# Substitutions in a minibinder against an Rrf2 family protein

The target is an Rrf2 family protein from Bacteroidota.

Target sequence: MNNLRFATLTHILLLLHSFKNEWLSSEWIAGSIYINAAIVRKELSVLHKKGFVETKKGKEGGYQLKIAADKILLSDVMKMVLLDGKIIDKKNNPNPECIIGKQINEKLDTLYQNINQQVFDYLNGQTLENFYQTFNK

Starting binder sequence: SMELHRRINKTLFSVFETEYALDQVSERGGKGAPARMLRYYFELERLLNKLMALLAEWRREKAAAQ

Predicted starting complex, target first:
């Protein structure tokens, strides 16, 4: 789930940046990225505690970025979801009766060990603004 | 370069999406699950190898910019 949480946090932040002149509700965000609204609310709470977003109460309220996108590092977002510094990792237990699933997880562990530091180094050099620009060209 | 960043970002998110799909198939199980898991594994292996190659290119560009 850590890699899914990173993608979710990043998608939330991209939406907030894309619509930076609006207050976005958790329900609107959840509908836009097709993720359960309770999960989105949990991740927004994390972003708020870390100082990345601010909230406005009321029917016209919602969330906006508190920190400009060119000041948000993707490595900082990744750190919010990491327990042991692993970016790409198997997060699901296979059916214990599935030998193929167990073997797949073992092979993925090897592949992930080879790449995790390289991905972190890349993300440490990227801002949310840099990442946003890769989509709208 | 911007194009390299686009390729890295696209590939990284494809890795995340493929991992999620593999996790869903593994969790649900069923008669066809081993075959679907193998297909997702090979796609994931392909994406990870592509990502490693792109990150190597990024490191070369970064080193050359000094």
């Amino acid at each position: 789930m850590n890699n899914l949480r990173f993608a979710t946090l990043t998608h939330i932040l991209l939406l907030l940046h894309s619509f930076k002149n609006e207050w976005l509700s958790s329900e609107w965000i959840a509908g836009s990225i097709y993720i359960n609204a309770a999960i989105v609310r949990k991740e927004l709470s994390v972003l708020h505690k870390k100082g990345f977003v601010e909230t406005k109460k009321g029917k016209e309220g919602g969330y906006q970025l508190k920190i400009a996108a060119d000041k948000i590092l993707l490595s900082d977002v990744m750190k919010m979801v990491l327990l042991d510094g692993k970016i790409i990792d198997k997060k699901n237990n296979p059916n214990p009766e599935c030998i193929i699933g167990k073997q797949i997880n073992e092979k993925l562990d090897t592949l992930y060990q080879n790449i995790n530091q390289q991905v972190f180094d890349y993300l440490n050099g990227q801002t949310l603004e840099n990442f946003y620009q890769t989509f709208n060209k | 370069s911007m194009e390299l960043h686009r390729r890295i970002n696209k590939t990284l998110f494809s890795v995340f999406e493929t991992e999620y799909a593999l996790d869903q198939v593994s969790e649900r199980g069923g008669k066809g699950a081993p075959a679907r898991m193998l297909r997702y594994y090979f796609e994931l292996e392909r994406l990870l190898n592509k990502l490693m190659a792109l990150l190597a290119e990024w490191r070369r560009e970064k080193a050359a910019a000094q």

All structures and effects on binding here come from computational prediction, not measurement.

## I8Y/F13L/L38F

On binder helix 1, I8 rests on target Y122 and F13 on target A7 and F131; on helix 2, L38 meets target I100. The variant is predicted to be strongly deleterious, so the starting sequence remains the working design. The binder can no longer be placed reliably, leaving no contacts to show which substitution is responsible.

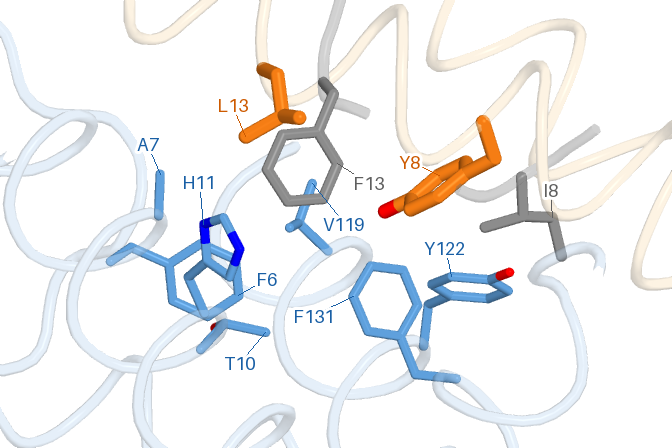
F13L and I8Y near target A7, Y122 and F131, with old side chains gray, new ones orange and target residues blue. Here and below, any dashes link polar atoms that lie close in one sampled model; the text follows the consensus of the predictions, so the two can differ.

## R6S/L38E/L48A

Binder R6 lies against target T134, L38 against I100, and L48, midway along helix 2, against L111, Y112 and I115. The combination is predicted to be neutral and is not kept. S6 hydrogen-bonds to the target T134 backbone, E38 only grazes target I104, and A48 retains just L111. The new bond may offset the lost packing.

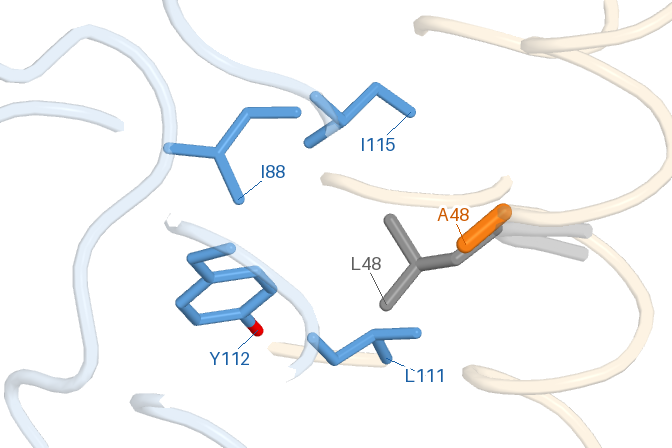
L48A beside target L111, Y112 and I115.

## R6K/N9D

Binder R6 touches target T134, while N9 hydrogen-bonds to target Y122 and leans on F131. This variant comes out behind in the prediction and is dropped. Its placement is uncertain, but a carboxylate at position 9 could be costly to bury beside aromatic rings.

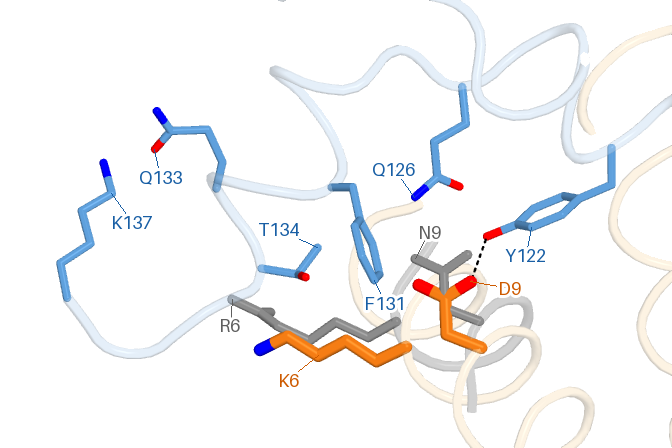
N9D and R6K near target Y122, F131 and T134.

## L22V/M52F

Binder L22, on helix 1, skims target I104 and L108; M52, on helix 2, sits on I115. The pair is predicted to be tolerated, and the working design stands. F52 spreads across target L111, N114, I115 and Q118, and V22 brushes N92. Binder M37 and Y41 lose some packing, perhaps cancelling the broader coverage.

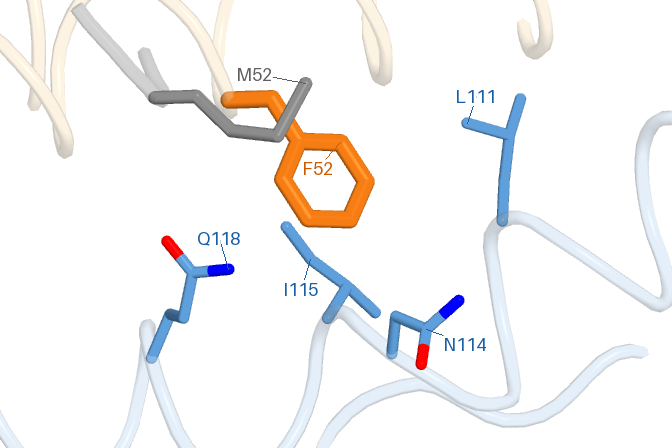
M52F against target L111, N114, I115 and Q118.

## H5N/P34K

Early in helix 1, binder H5 both contacts and hydrogen-bonds to target Y122; early in helix 2, P34 rests on target I100. The variant is a better predicted binder and becomes the working design. N5 has a backbone-mediated hydrogen bond to Y122, and K34 scarcely reaches I100. These lighter contacts do not explain the gain.

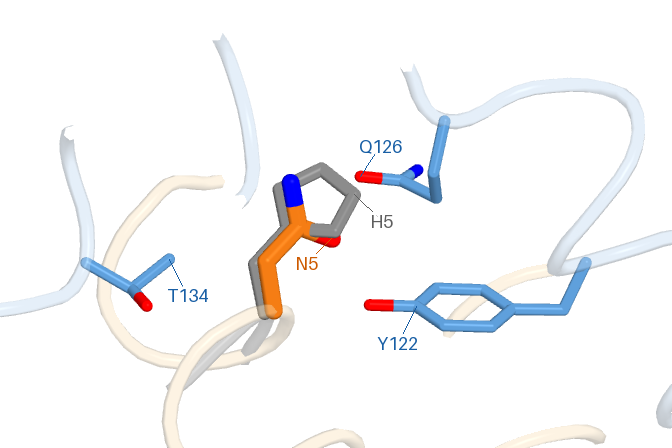
H5N near target Y122, Q126 and T134.

## R6K/F13I/E45T

Binder R6 meets target T134, F13 covers target F6, A7 and F131, and E45, on helix 2, touches L111. The modelled interaction gets weaker, and the set is discarded. K6 and T45 keep their partners, whereas I13 has no lasting contact. The likeliest cause is that the shorter, β-branched isoleucine cannot reach this nonpolar patch.

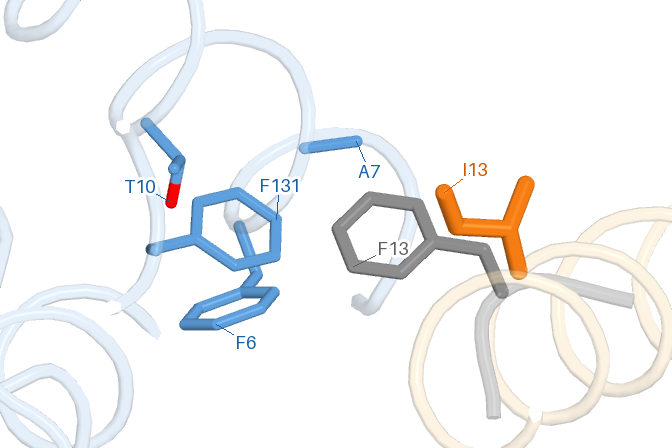
F13I facing target F6, A7, T10 and F131.

## F16Q/Y20H

On binder helix 1, F16 lies against target N3, F6 and M78, and Y20 against L4. The pair is predicted to be damaging and is not retained. H20 still meets L4, but Q16 holds only N3, suggesting that a polar amide poorly replaces the hydrophobic contact at position 16.

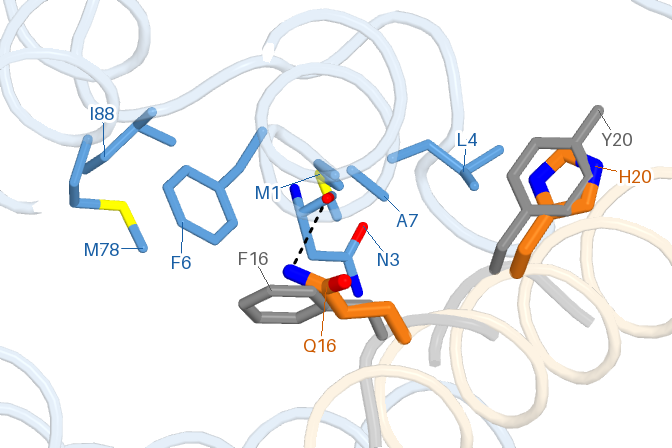
F16Q and Y20H near target N3, L4, F6 and M78.

## N5Q/S14M/W58Y

Binder N5 has its backbone-mediated bond to target Y122, S14 has no regular partner, and W58, late in helix 2, covers target D121 and Y122. The prediction is essentially unchanged, so none is adopted. Q5 bonds to target Q126, M14 stays unengaged, and Y58 keeps Y122. A smaller aromatic seems adequate at 58.

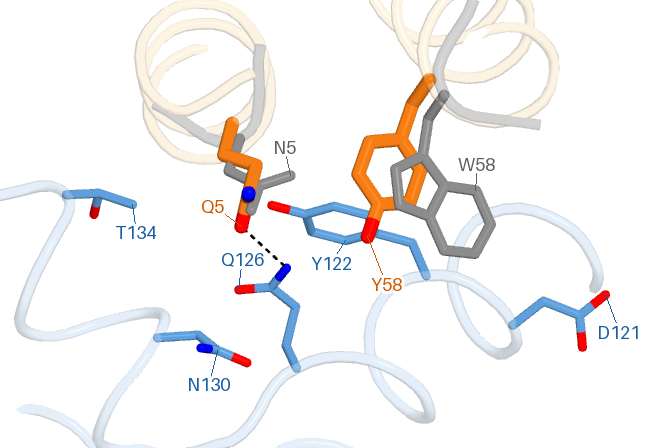
N5Q and W58Y around target D121, Y122 and Q126.

## E19D/L48A

Binder E19, on helix 1, hydrogen-bonds to target N3 and Y112, and L48 contacts target L111, Y112 and I115. The variant is predicted to be neutral and is set aside. D19 preserves both bonds and, like binder D23, gains a salt bridge to target K90. That may compensate for A48 reaching only L111.

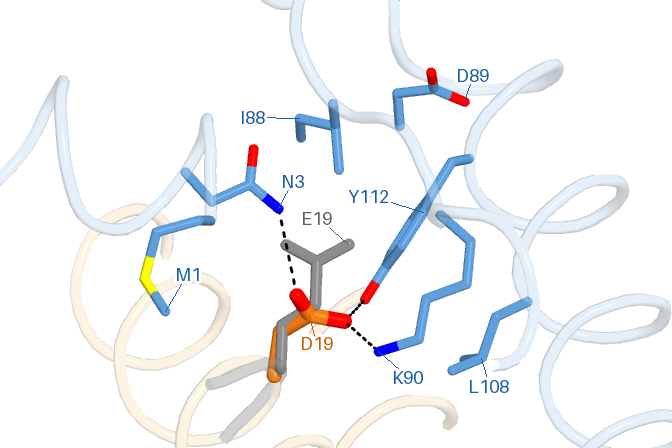
E19D among target N3, K90 and Y112.

## L48R/L55A

These binder leucines line one target helix, L48 at L111, Y112 and I115, and L55 at I115, Q118, V119 and Y122. The variant comes out far behind in the prediction, and both leucines stay. No dependable binding geometry emerges. Plausibly, arginine forces charge into a hydrophobic seam while alanine hollows it out, though the effects cannot be separated.

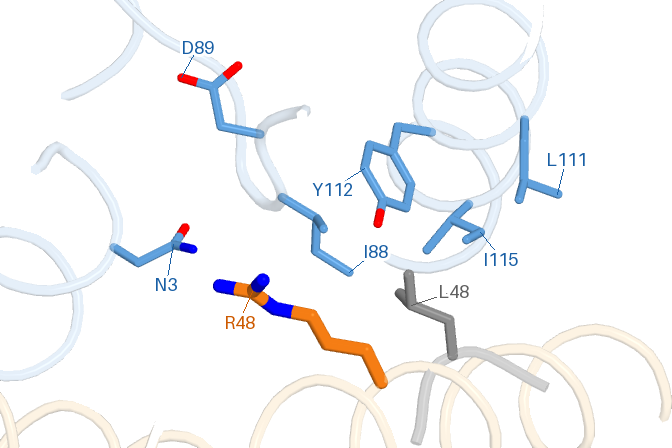
L48R near target L111, Y112 and I115.

## F13M/Y20M/Y41R

Binder F13 contacts target F6, A7 and F131, Y20 contacts L4, and Y41, on helix 2, lies across I104, K107 and L108. The combination is predicted to be advantageous and becomes the working design.

The binder shifts on the target. M13 now reaches target H11, L14, F131 and F135, and M20 meets A7, H11 and I35. R41 runs along target I104, N105 and L108, hydrogen-bonding to N105 and the N92 backbone. Flexible chains may settle where rigid rings could not, but no single substitution can take the credit.

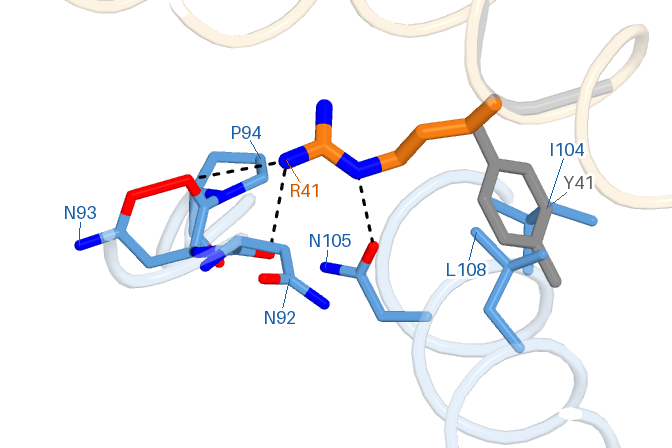
Y41R near target N92, I104, N105 and L108, with the old binder superposed on the new pose.

## L48H

Binder L48 still nestles against target L111, Y112 and I115. Histidine is predicted to be deleterious, so leucine remains. H48 touches the same residues, but binder L12, M13 and E19 lose some packing. Since variants with alanine here were tolerated in the earlier pose, a bulky polar group may be more troublesome than lost volume.

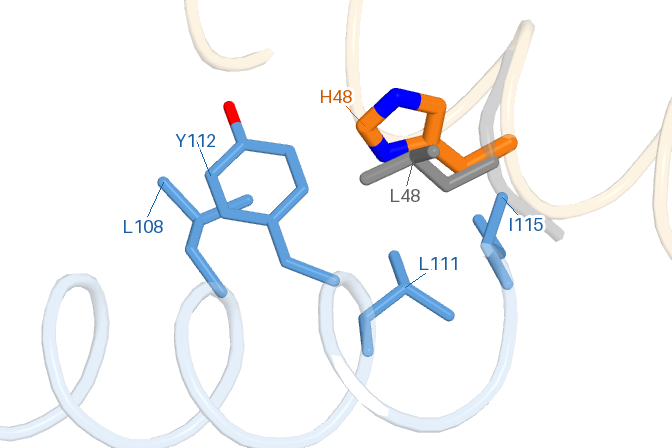
L48H against target L111, Y112 and I115.

## M37L/R41V

On helix 2, binder M37 just brushes target N93, while R41 bonds to target N92 and N105 and lies along I104 and L108. The variant is a poorer predicted binder and is dropped. L37 grazes I104, and V41 touches I104 and K107 without hydrogen bonds. Losing arginine's reach and polar tip is the probable cost.

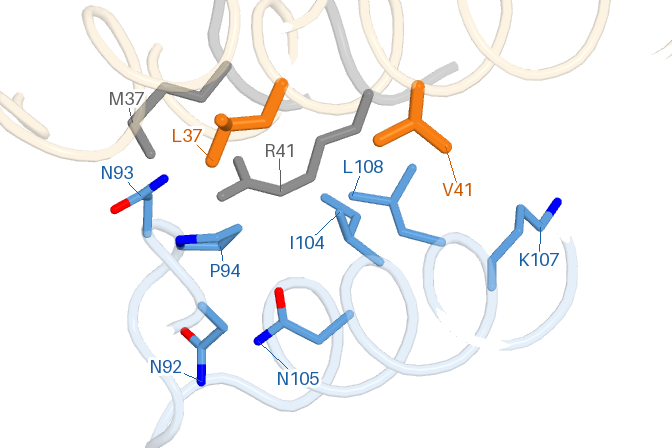
R41V and M37L near target N92, N93, I104 and N105.

## M13F/M20Y/E27K

Binder M13 contacts target H11, L14, F131 and F135, M20 contacts A7, H11 and I35, and E27, late in helix 1, has no stable partner. The modelled interaction weakens, so the working design is unchanged. F13 meets target A7, T10, H11 and F131, Y20 returns to L4, and K27 stays free. Binder Q24 also loses its bond to the target Y34 backbone. This suggests that one or both methionines contribute alongside R41.

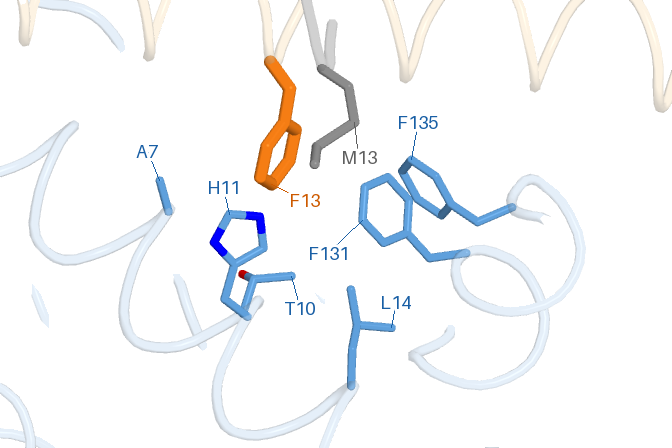
M13F among target H11, L14, F131 and F135.

## F16M

Binder F16 sits between those methionines on helix 1, against target F6, A7 and H11. The substitution is predicted to be beneficial and joins the working design. M16 keeps these partners and adds target T10 and F131, although binder L12 and M13 give up some contacts. A pliable hydrophobic chain probably follows this surface better than a flat ring.

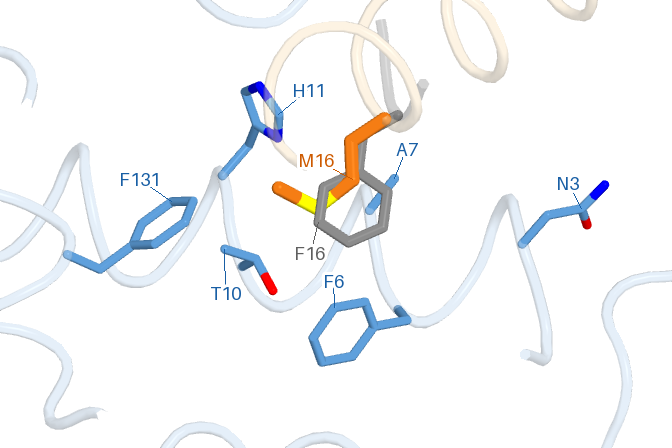
F16M against target F6, A7, T10, H11 and F131.

## K10Y/E17D

On helix 1, binder K10 leans on target T134 and E17 skims target H11. The pair is predicted to be neutral and is not carried forward. Y10 bonds to the T134 backbone and also contacts target F135, while D17 bonds to H11. These bonds may merely replace ones made with water.

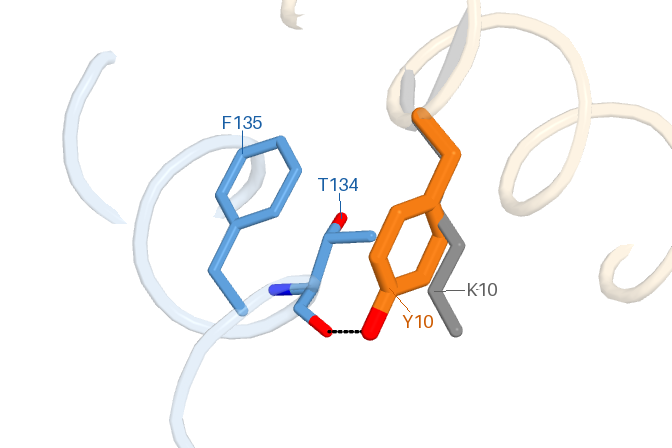
K10Y beside target T134 and F135.

## Q24N/E27V/E45R

Binder Q24 rests on target Y34 and bonds to its backbone, E27 is unengaged, and E45 touches target I104 and L111 while forming a salt bridge with K107. The set is predicted to be tolerated but is not adopted. N24 keeps the backbone bond, V27 finds no partner, and R45 lies against I104, K107 and L111. The salt bridge appears dispensable when packing persists.

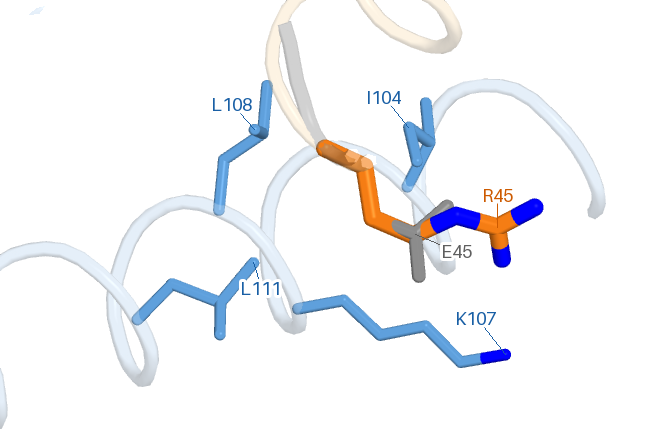
E45R near target I104, K107 and L111.

## M20I

Binder M20 fits against target A7, H11, I33 and I35. Isoleucine comes out level in the prediction, and methionine stays. I20 retains all but I33, so another aliphatic side chain seems able to serve this patch.

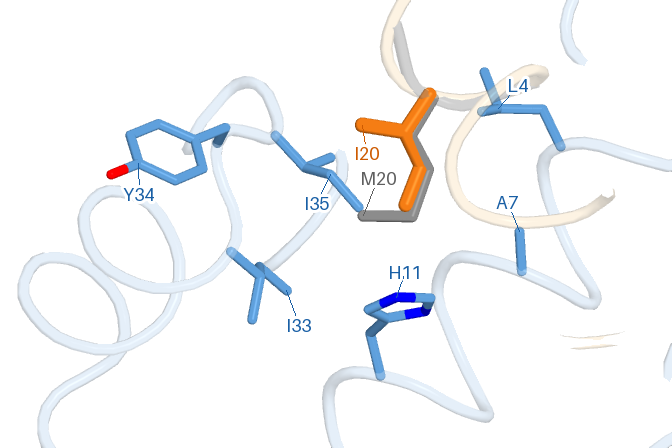
M20I facing target A7, H11, I33 and I35.

## E19Y/N49W

Binder E19 touches target N3 and hydrogen-bonds to Y112; N49, on helix 2, hardly reaches target L111. The pair is predicted to be damaging and is rejected. Y19 contacts target N3, I88 and D89, bonding to the D89 backbone instead of Y112, and W49 settles on L111. The lost Y112 bond or the added bulk could be responsible.

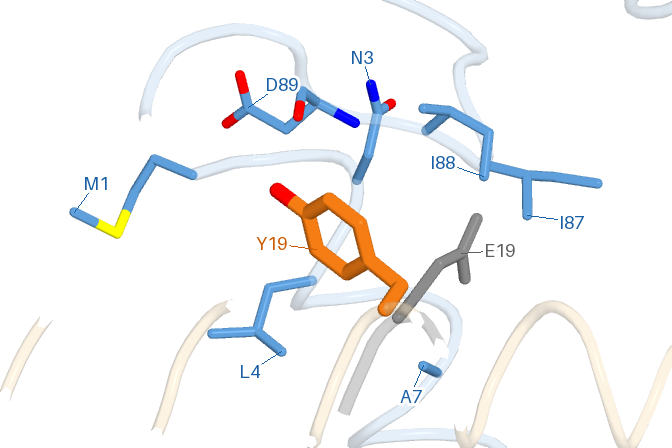
E19Y near target N3, I88 and D89.

## The final design

The best design carries H5N/F13M/F16M/Y20M/P34K/Y41R. It is a far better predicted binder than the start, with a confidently modelled interface.

Final sequence: SMELNRRINKTLMSVMETEMALDQVSERGGKGAKARMLRYRFELERLLNKLMALLAEWRREKAAAQ

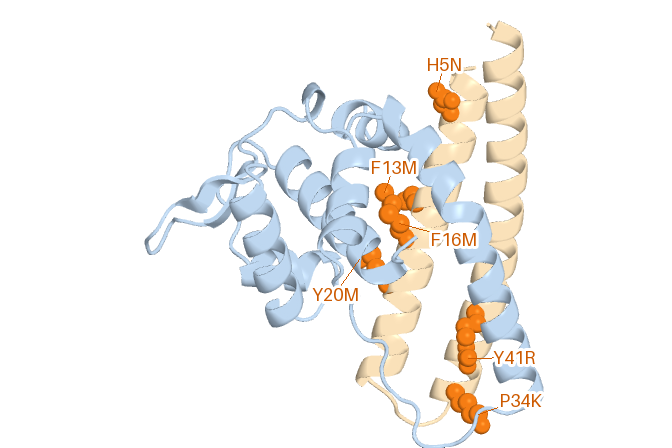
The final complex, with the target pale blue, the binder pale orange and side chains that differ from the start as orange spheres.

## What this target wants from a binder

On binder helix 1, the predictions favor flexible hydrophobic side chains at 13, 16 and 20, covering target F6, A7, T10, H11, I35, F131 and F135. Methionine suits all three, with its benefit isolated only at 16, and isoleucine also serves at 20. Hydrogen bonds flank this core, from binder N9 to target Y122 and T134, E19 to Y112, and Q24 to the Y34 backbone.

On helix 2, they favor arginine at 41, whose stem covers target I104 and L108 while its tip engages N105 and E97. Nonpolar residues at 48, 51, 52 and 55, followed by an aromatic at 58, track the target helix from L111 to Y122.

The predictions argue most directly against histidine at 48. From combined substitutions, they also caution against aspartate at 9, leucine or isoleucine at 13, glutamine at 16, tyrosine at 19, valine at 41, arginine at 48 with alanine at 55, and restoring the aromatics at 13 and 20. Extra contacts from positions 10, 17 and 52 bring no evident predicted gain.